# Reading a Nanobody Interface on an Lrp/AsnC Regulator

## The target surface and the starting contacts

The surface covered here is a strip of loops and strand ends with acidic and greasy patches side by side. Its acids are Glu16, Glu38 and Asp40; near them lie Thr12, Pro13, Tyr36, Tyr68 and Leu69. It belongs to an Lrp/AsnC family transcriptional regulator from the TACK group of archaea, a family of DNA-binding proteins. The binder is a nanobody. All structures and binding effects below are computed estimates, and only experiments could confirm them.

Target sequence: MVVKAYILVTLTPGSERKVCRKIAENEEVVEVSELYGEYDALLQVRVSNLRELDTFITDKIRSLPDVYLTSTMIVAKQYKGDR

Starting nanobody: QVQLVESGGGLVQAGDSLRLSCAASGRPFSNSRDGWFRQALGKEREFVAVIFWRNGNTYYTDSVKGRFTISRDNAKNTVYLQMNSLKPEDTAVYYCARWTTYIDDSGQQVRKYVYWGQGTQVTVSS

The predicted pose of the binder on its target:
Amino acid sequence: MVVKAYILVTLTPGSERKVCRKIAENEEVVEVSELYGEYDALLQVRVSNLRELDTFITDKIRSLPDVYLTSTMIVAKQYKGDR
Amino acid sequence: QVQLVESGGGLVQAGDSLRLSCAASGRPFSNSRDGWFRQALGKEREFVAVIFWRNGNTYYTDSVKGRFTISRDNAKNTVYLQMNSLKPEDTAVYYCARWTTYIDDSGQQVRKYVYWGQGTQVTVSS
Repeated sequence: MVVKAYILVTLTPGSERKVCRKIAENEEVVEVSELYGEYDALLQVRVSNLRELDTFITDKIRSLPDVYLTSTMIVAKQYKGDR
Repeated sequence: QVQLVESGGGLVQAGDSLRLSCAASGRPFSNSRDGWFRQALGKEREFVAVIFWRNGNTYYTDSVKGRFTISRDNAKNTVYLQMNSLKPEDTAVYYCARWTTYIDDSGQQVRKYVYWGQGTQVTVSS
């Protein structure tokens, strides 16, 4: 079983590259996108279960001193186009 | 260009209150956020509080929740940090900051600007 999630984060100004590169080192992270707008980065994450998701967010994301807000969206269902 | 000027710092005793002000020279965009950071001697600058301009939502670091309140006065283009029940560990230089993103007139470039104030010292004696 795979749990997929998207996590929006806000970061200390100027820390974006450093933090995004560090987040990208985690095996749970499929992709990190630096954003323009109200949020600074979007993480795409895959884990085995919801407990692992919570542990990952707490231990690997919120533990970073430059990350001060996270908003997690768990994927209910994923669709691809008819190709 | 935006200039941010902090004021309201000082020396107080534990349990006292202070109100910091951050006056800005330019009005924020809807996607802006204003915030406060602090840096204690020998430590890295840390997040304290943020207010999102679009919806007015506020967020705080855990150590200040229930004691500090961020607010804004749109008419004065000023952001405040009300600091109640101050503790010695709140001693730091407090900086205000503004983040904003815009697209240039040609629609070709997206830019992110971060503006910092000069800082104001808050010292809380035991």

Residues are numbered sequentially along each chain, not by an antibody scheme. In the starting model, the binder's Arg33 (CDR1) and Arg54 (CDR2) reach the acids Asp40 and Glu38, while Lys112 (CDR3) pairs with Glu16 and Asp40. Phe52 and Tyr59 (CDR2) cover Leu69, Thr101 and Val110 (CDR3) lie against Tyr36, and Trp99, Val114 and Trp116 gather around Pro13. Framework residues Phe37 and Phe47 add contacts with Thr12, Pro13 and Tyr68.

## The acidic patch: Glu38 and Asp40

Problem: The first variant puts glutamate in place of Arg33 in CDR1, leucine in place of Arg54 in CDR2 and tyrosine in place of Val110 in CDR3. How does the complex respond?

Solution: The calculation disfavors it, and the start remains the current lead. Arg33 had a salt bridge with the target's Asp40 and a hydrogen bond to the backbone of Glu38; Arg54 had a salt bridge with Glu38. The variant's own contacts cannot be read reliably. A likely reason is charge: glutamate would face acids, and leucine cannot pair with one. The share of each substitution is unknown.

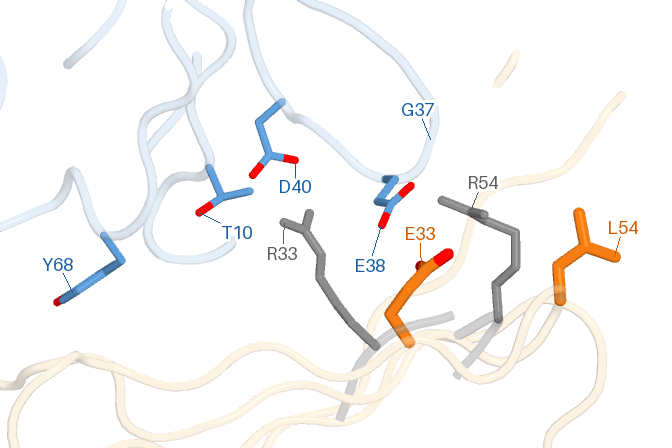
Glutamate in place of Arg33 and leucine in place of Arg54, with old side chains gray, new ones orange and target residues, including Glu38 and Asp40, blue. Throughout, dashed lines are the polar contacts of just the one model drawn; the text goes by what most predictions agree on, which may be fewer bonds.

Problem: Next come valine in place of Arg33, tyrosine in place of Phe52 in CDR2 and tryptophan in place of Lys112 in CDR3. Does the surface accept them?

Solution: A predicted loss follows, so the current lead stands. Phe52 had packed against the target's Glu38 and Leu69, and Lys112 had bridged Glu16 and Asp40 while touching Tyr36. The model gives no dependable placement for the new side chains. Two positive charges disappear opposite acids, which probably hurts, though the three effects cannot be separated.

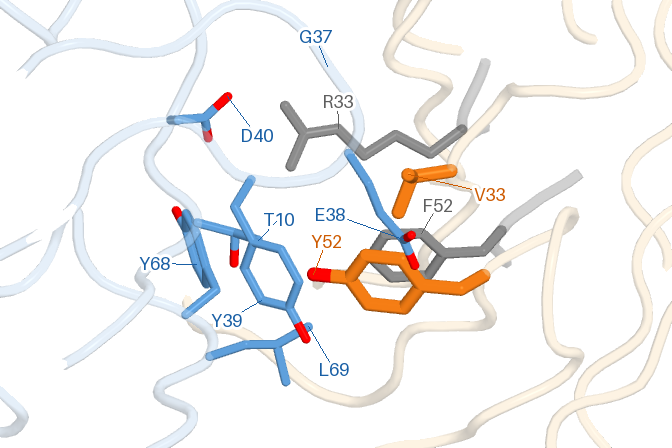
Tyrosine in place of Phe52 and valine in place of Arg33, near the target's Glu38, Asp40 and Leu69.

Problem: This variant keeps a positive charge at position 33, with lysine in place of Arg33, and adds arginine in place of Phe52. Is charge enough?

Solution: The pair is computed to be unfavorable, and the current lead is unchanged. The lead's Arg33 contacts with Asp40 and Glu38, and Phe52's packing on Glu38 and Leu69, have no trustworthy counterpart in the new model. One plausible cause is that arginine gives up the nonpolar, aromatic surface that Phe52 offers Leu69. Lysine's own effect stays hidden.

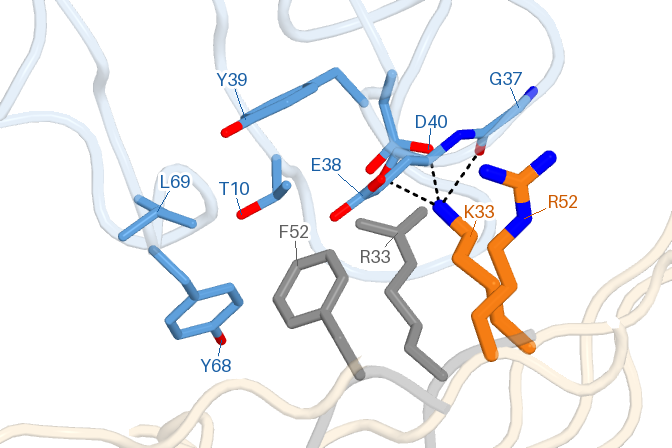
Lysine in place of Arg33 and arginine in place of Phe52, near the target's Glu38, Asp40 and Leu69.

## The outer contacts: Leu69, Pro13 and Tyr36

Problem: Valine replaces Tyr59 in CDR2, and asparagine replaces Val114 in CDR3. What happens when both side chains change?

Solution: Essentially nothing, by prediction, so the current lead is retained. Tyr59 had rested on the target's Leu69 and Val114 on Pro13. Where the replacements settle is too uncertain to say, and the contacts therefore do not explain the tie. A gain at one position could even mask a loss at the other.

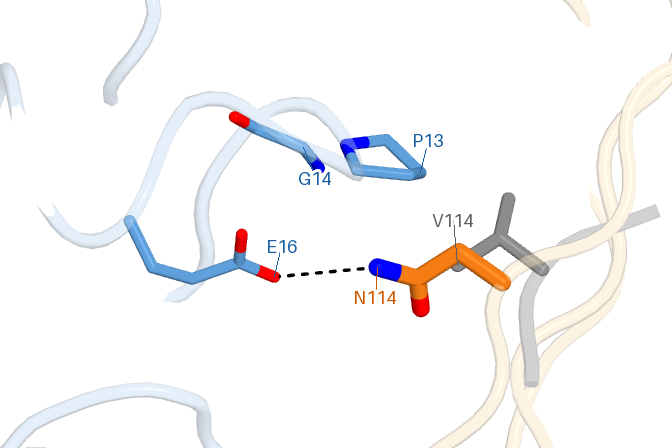
Asparagine in place of Val114, near the target's Pro13 and Gly14.

Problem: Three polar substitutions arrive together: arginine in place of Asn57 in CDR2, and glutamine in place of both Thr100 and Val110 in CDR3. Do they improve the fit?

Solution: The modelled interface holds level, and the lead is not replaced. Positions 57 and 100 have no steady target contact before or after. Gln110 still packs against the target's Tyr36, as Val110 did, and its backbone now hydrogen-bonds there. Arg33 also packs on Glu38, and Lys112 hydrogen-bonds to the backbone of Leu35. These additions bring no overall gain, for reasons the contacts leave open.

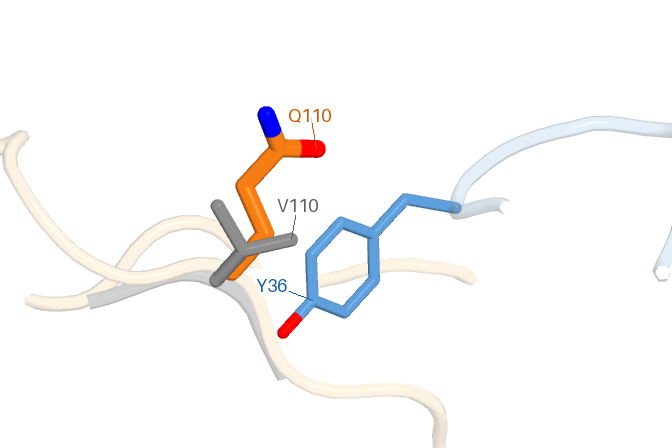
Glutamine in place of Val110, beside the target's Tyr36.

## CDR1 and CDR2 over the Glu38 strand end

Problem: Here a single substitution is tested: methionine in place of Arg33. What does the side chain's charge contribute?

Solution: The change is predicted to destabilize the complex, so Arg33 stays in the lead. That arginine bridges the target's Asp40 and hydrogen-bonds to the backbone of Glu38; methionine's position is not modelled with confidence. With nothing else altered, the loss belongs to this exchange. Methionine is uncharged and cannot form a salt bridge, the likeliest reason.

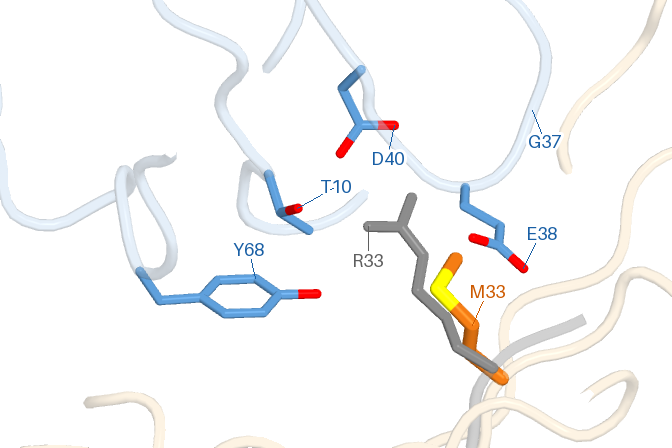
Methionine in place of Arg33, near the target's Glu38 and Asp40.

Problem: Now glycine takes the place of Ser30, asparagine that of Arg33 and tyrosine that of Phe52. Can this set match the lead?

Solution: It does, with no clear predicted change, but it does not displace the lead. Asn33 loses Arg33's target contacts, and Arg54 loses its salt bridge with Glu38. In return, Tyr52 packs on Glu38 and hydrogen-bonds to its backbone, while the binder's Glu44 touches the target's Pro65 and Trp116 reaches Thr12. The whole pose shifts, so the tie may reflect losses and gains that offset each other.

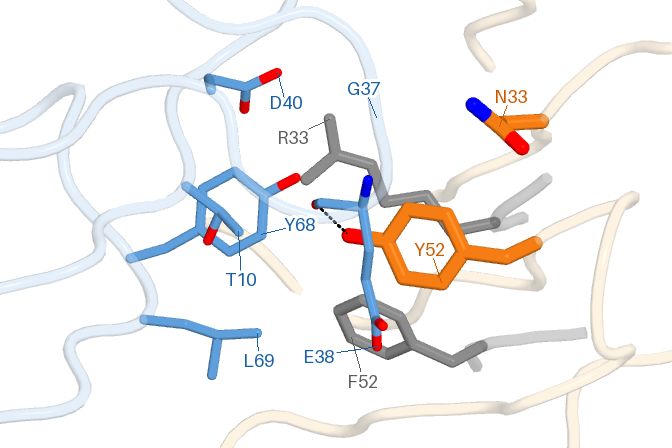
Tyrosine in place of Phe52 and asparagine in place of Arg33, near the target's Glu38, Asp40 and Leu69.

Problem: With Arg33 kept, tyrosine replaces Phe52 and phenylalanine replaces Val110. What does the pair do?

Solution: It is predicted to stabilize the complex and becomes the current lead. Tyr52 still packs on the target's Glu38 and adds a hydrogen bond to its backbone, though the contact with Leu69 goes. Phe110 continues to pack on Tyr36. Tyrosine's hydroxyl adds polarity to an aromatic ring, which may suit this mixed spot, but the pair's credit cannot be divided.

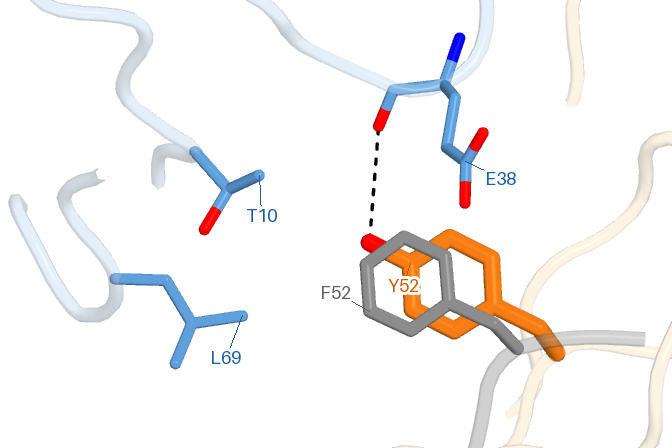
Tyrosine in place of Phe52, near the target's Glu38 and Leu69.

## The Pro13 turn

Problem: Histidine replaces Val114 in CDR3, with nothing else altered. How does the turn at Pro13 and Gly14 receive it?

Solution: A predicted gain makes this the new current lead. Val114 had packed on the target's Pro13 alone; His114 covers Pro13 and Gly14, and the binder's Trp116 also comes to rest on Thr12. Histidine's larger, aromatic side chain probably offers more surface here. Since it is the only substitution, the gain is its own.

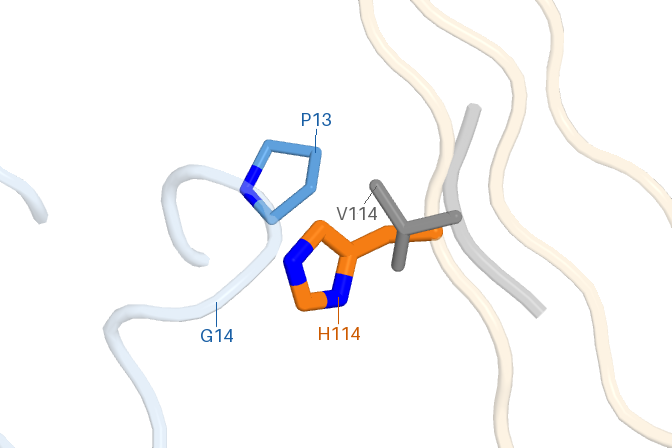
Histidine in place of Val114, near the target's Pro13 and Gly14.

## The CDR3 ridge: Glu34, Leu35 and Tyr36

Problem: Tyrosine replaces Arg54, valine replaces Phe110 and asparagine replaces Lys112. Which contacts survive?

Solution: A large predicted loss results, and the lead is kept. Arg54's salt bridge with the target's Glu38 becomes a hydrogen bond from Tyr54. Val110 packs on Tyr36 but lacks Phe110's backbone hydrogen bond. Lys112 had bridged Glu34, hydrogen-bonded to the backbone of Leu35 and packed on Tyr36; Asn112 only grazes Glu34 and Tyr36. Two lost positive charges beside acids are a probable, though not isolated, cause.

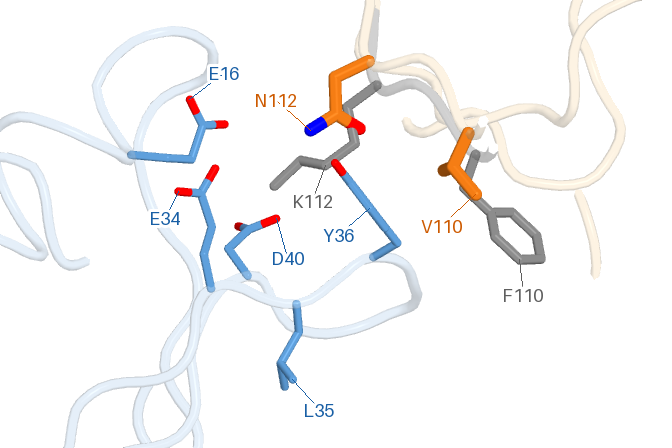
Asparagine in place of Lys112 and valine in place of Phe110, near the target's Glu34, Leu35 and Tyr36.

Problem: Lysine enters in place of Tyr52 and phenylalanine in place of Lys112, moving a charge from CDR3 to CDR2. Is the exchange neutral?

Solution: Far from it: the modelled interface deteriorates sharply, and the lead stands. Tyr52 had packed on Glu38 and hydrogen-bonded to its backbone, and Lys112 had held Glu34, Leu35 and Tyr36. Neither newcomer has a well-supported position. Phenylalanine cannot answer Glu34's charge, which may matter most, but the two changes are tested only together.

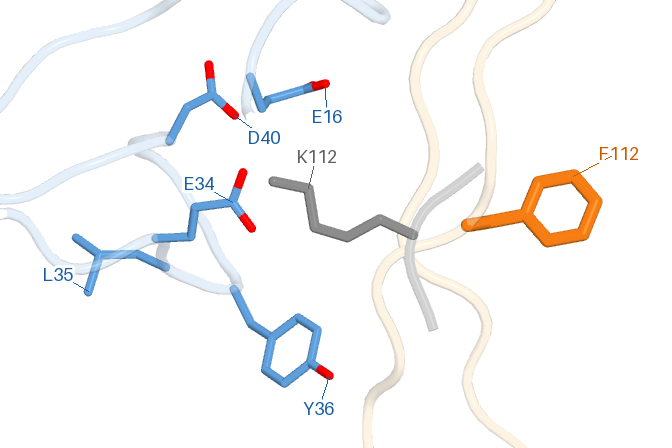
Phenylalanine in place of Lys112, near the target's Glu34, Leu35 and Tyr36.

Problem: Glycine replaces Thr100 and asparagine replaces Gln108, both in CDR3. Can residues away from the target matter?

Solution: The calculation favors this pair, which becomes the current lead. Neither position makes a steady target contact before or after, so the listed contacts do not explain the gain. An effect on the loop itself is possible but not shown, and the two contributions remain unresolved.

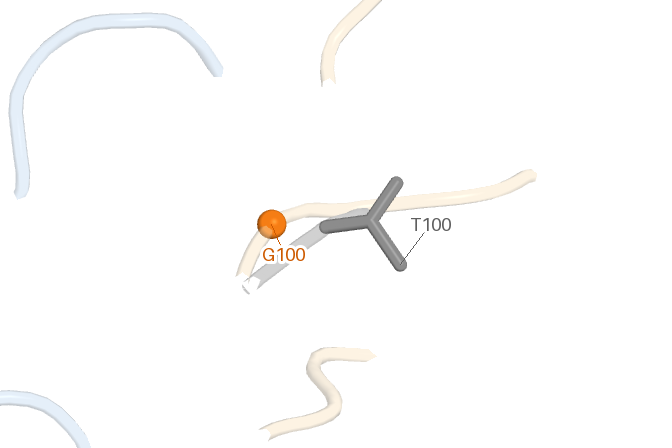
Glycine in place of Thr100, with no target residue close enough to be drawn.

Problem: Phenylalanine replaces Trp99 and methionine replaces Lys112. Does a smaller aromatic ring, alongside an uncharged chain, serve as well?

Solution: The pair is computed to be strongly unfavorable, leaving the lead in place. Trp99 had packed on the target's Pro13, and Lys112 had paired with Glu34, bonded to Leu35's backbone and touched Tyr36. The replacements' contacts are not resolved. Methionine's lack of charge is a reasonable suspect; whether phenylalanine also harms is unclear.

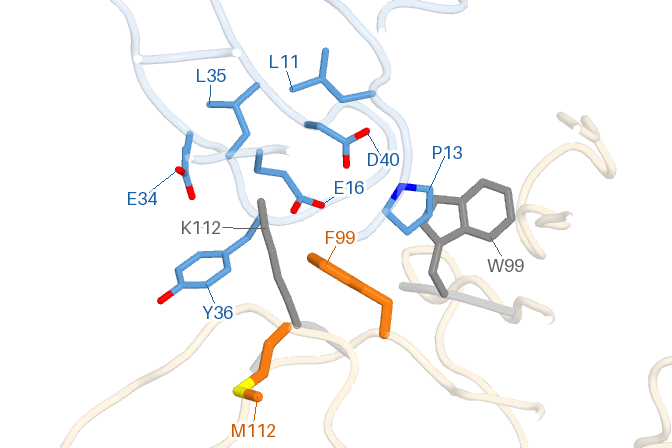
Methionine in place of Lys112 and phenylalanine in place of Trp99, near the target's Pro13, Glu34 and Tyr36.

## CDR2 and CDR3 together

Problem: Tryptophan replaces Tyr52 and methionine replaces Phe110. Do these large side chains change the balance?

Solution: Hardly at all, according to the prediction, so the lead carries on. Trp52 packs on the target's Glu38 as Tyr52 did. Met110 stays against Tyr36 and gains a backbone hydrogen bond to it. Tyr59 newly touches Tyr68, but Thr101 loses its hydrogen bond to the backbone of Gly37. These mixed changes may roughly cancel.

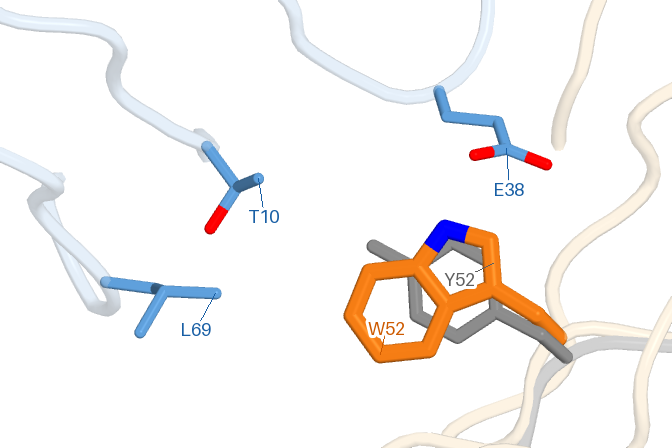
Tryptophan in place of Tyr52, near the target's Glu38 and Leu69.

Problem: Phenylalanine replaces Tyr52, asparagine replaces Thr101 and valine replaces His114. What do the three do together?

Solution: They bring a large predicted loss, and the lead is untouched. Tyr52 had packed on Glu38, Thr101 had packed on Tyr36 and bonded to Gly37's backbone, and His114 had packed on Pro13. No new contact can be stated with confidence. Returning position 114 to the smaller valine plausibly contributes, since the reverse exchange helped by itself; the rest is unassigned.

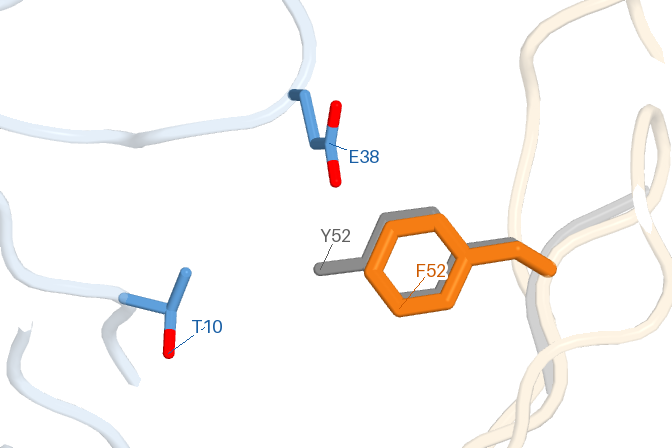
Phenylalanine in place of Tyr52, laid onto the earlier design's pose, near the target's Thr10 and Glu38.

Problem: Arginine replaces Asn57, aspartate replaces Thr101 and proline replaces Gln109. How does the CDR3 ridge adapt?

Solution: The modelled interface improves, and this variant takes the lead. Asp101 preserves Thr101's packing on the target's Tyr36 and its hydrogen bond to Gly37's backbone. Pro109 newly packs on Tyr36 while Phe110 stops doing so, and Lys112 adds packing on Glu34. Arg57 touches nothing steadily. Proline's nonpolar surface may suit Tyr36, but the gain belongs to the trio.

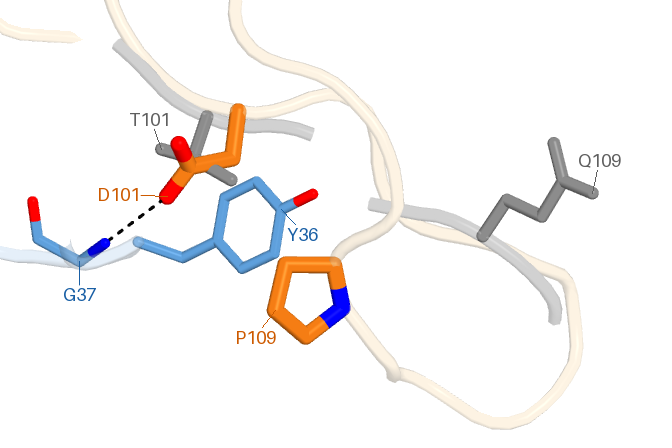
Aspartate in place of Thr101 and proline in place of Gln109, near the target's Tyr36 and Gly37.

## The finished interface

That last variant is the overall best, with a large predicted gain over the start, although its modelled interface earns only moderate confidence.

Final nanobody: QVQLVESGGGLVQAGDSLRLSCAASGRPFSNSRDGWFRQALGKEREFVAVIYWRNGRTYYTDSVKGRFTISRDNAKNTVYLQMNSLKPEDTAVYYCARWGDYIDDSGNPFRKYHYWGQGTQVTVSS

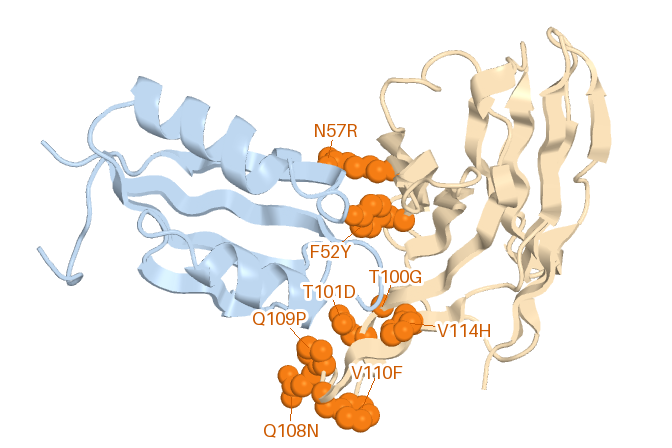
The whole final complex, with the target pale blue, the binder pale orange and the side chains that differ from the start as orange spheres.

## What this target wants from a binder

The predictions favor positive charge opposite the target's acids. Arg33 is the best-supported case: methionine alone is unfavorable there, and glutamate, valine and lysine appear only in losing combinations. Asparagine ties, but beside other changes and in a shifted pose. Lys112 serves Glu34, Leu35 and Tyr36, and every variant that replaces it loses, always in company. Arg54 is worth keeping for Glu38, with the same reservation.

At position 52, an aromatic side chain is the safer choice. Tyrosine belongs to a winning pair and tryptophan to a tie, while arginine and lysine occur in losing sets. Phenylalanine also fails in one later combination, so aromaticity alone is no guarantee. Near Pro13, histidine at 114 has the clearest individual support, and keeping Trp99 is prudent though not proven.

Against Tyr36, position 110 tolerates varied side chains, and the proline at 109 and aspartate at 101 are favored only as part of their trio. Positions 100 and 108 are a reminder that a predicted gain can arise without direct contact. Above all, the predictions advise against giving up positive charge beside Glu34, Glu38 and Asp40, or shrinking the side chain that covers Pro13 and Gly14.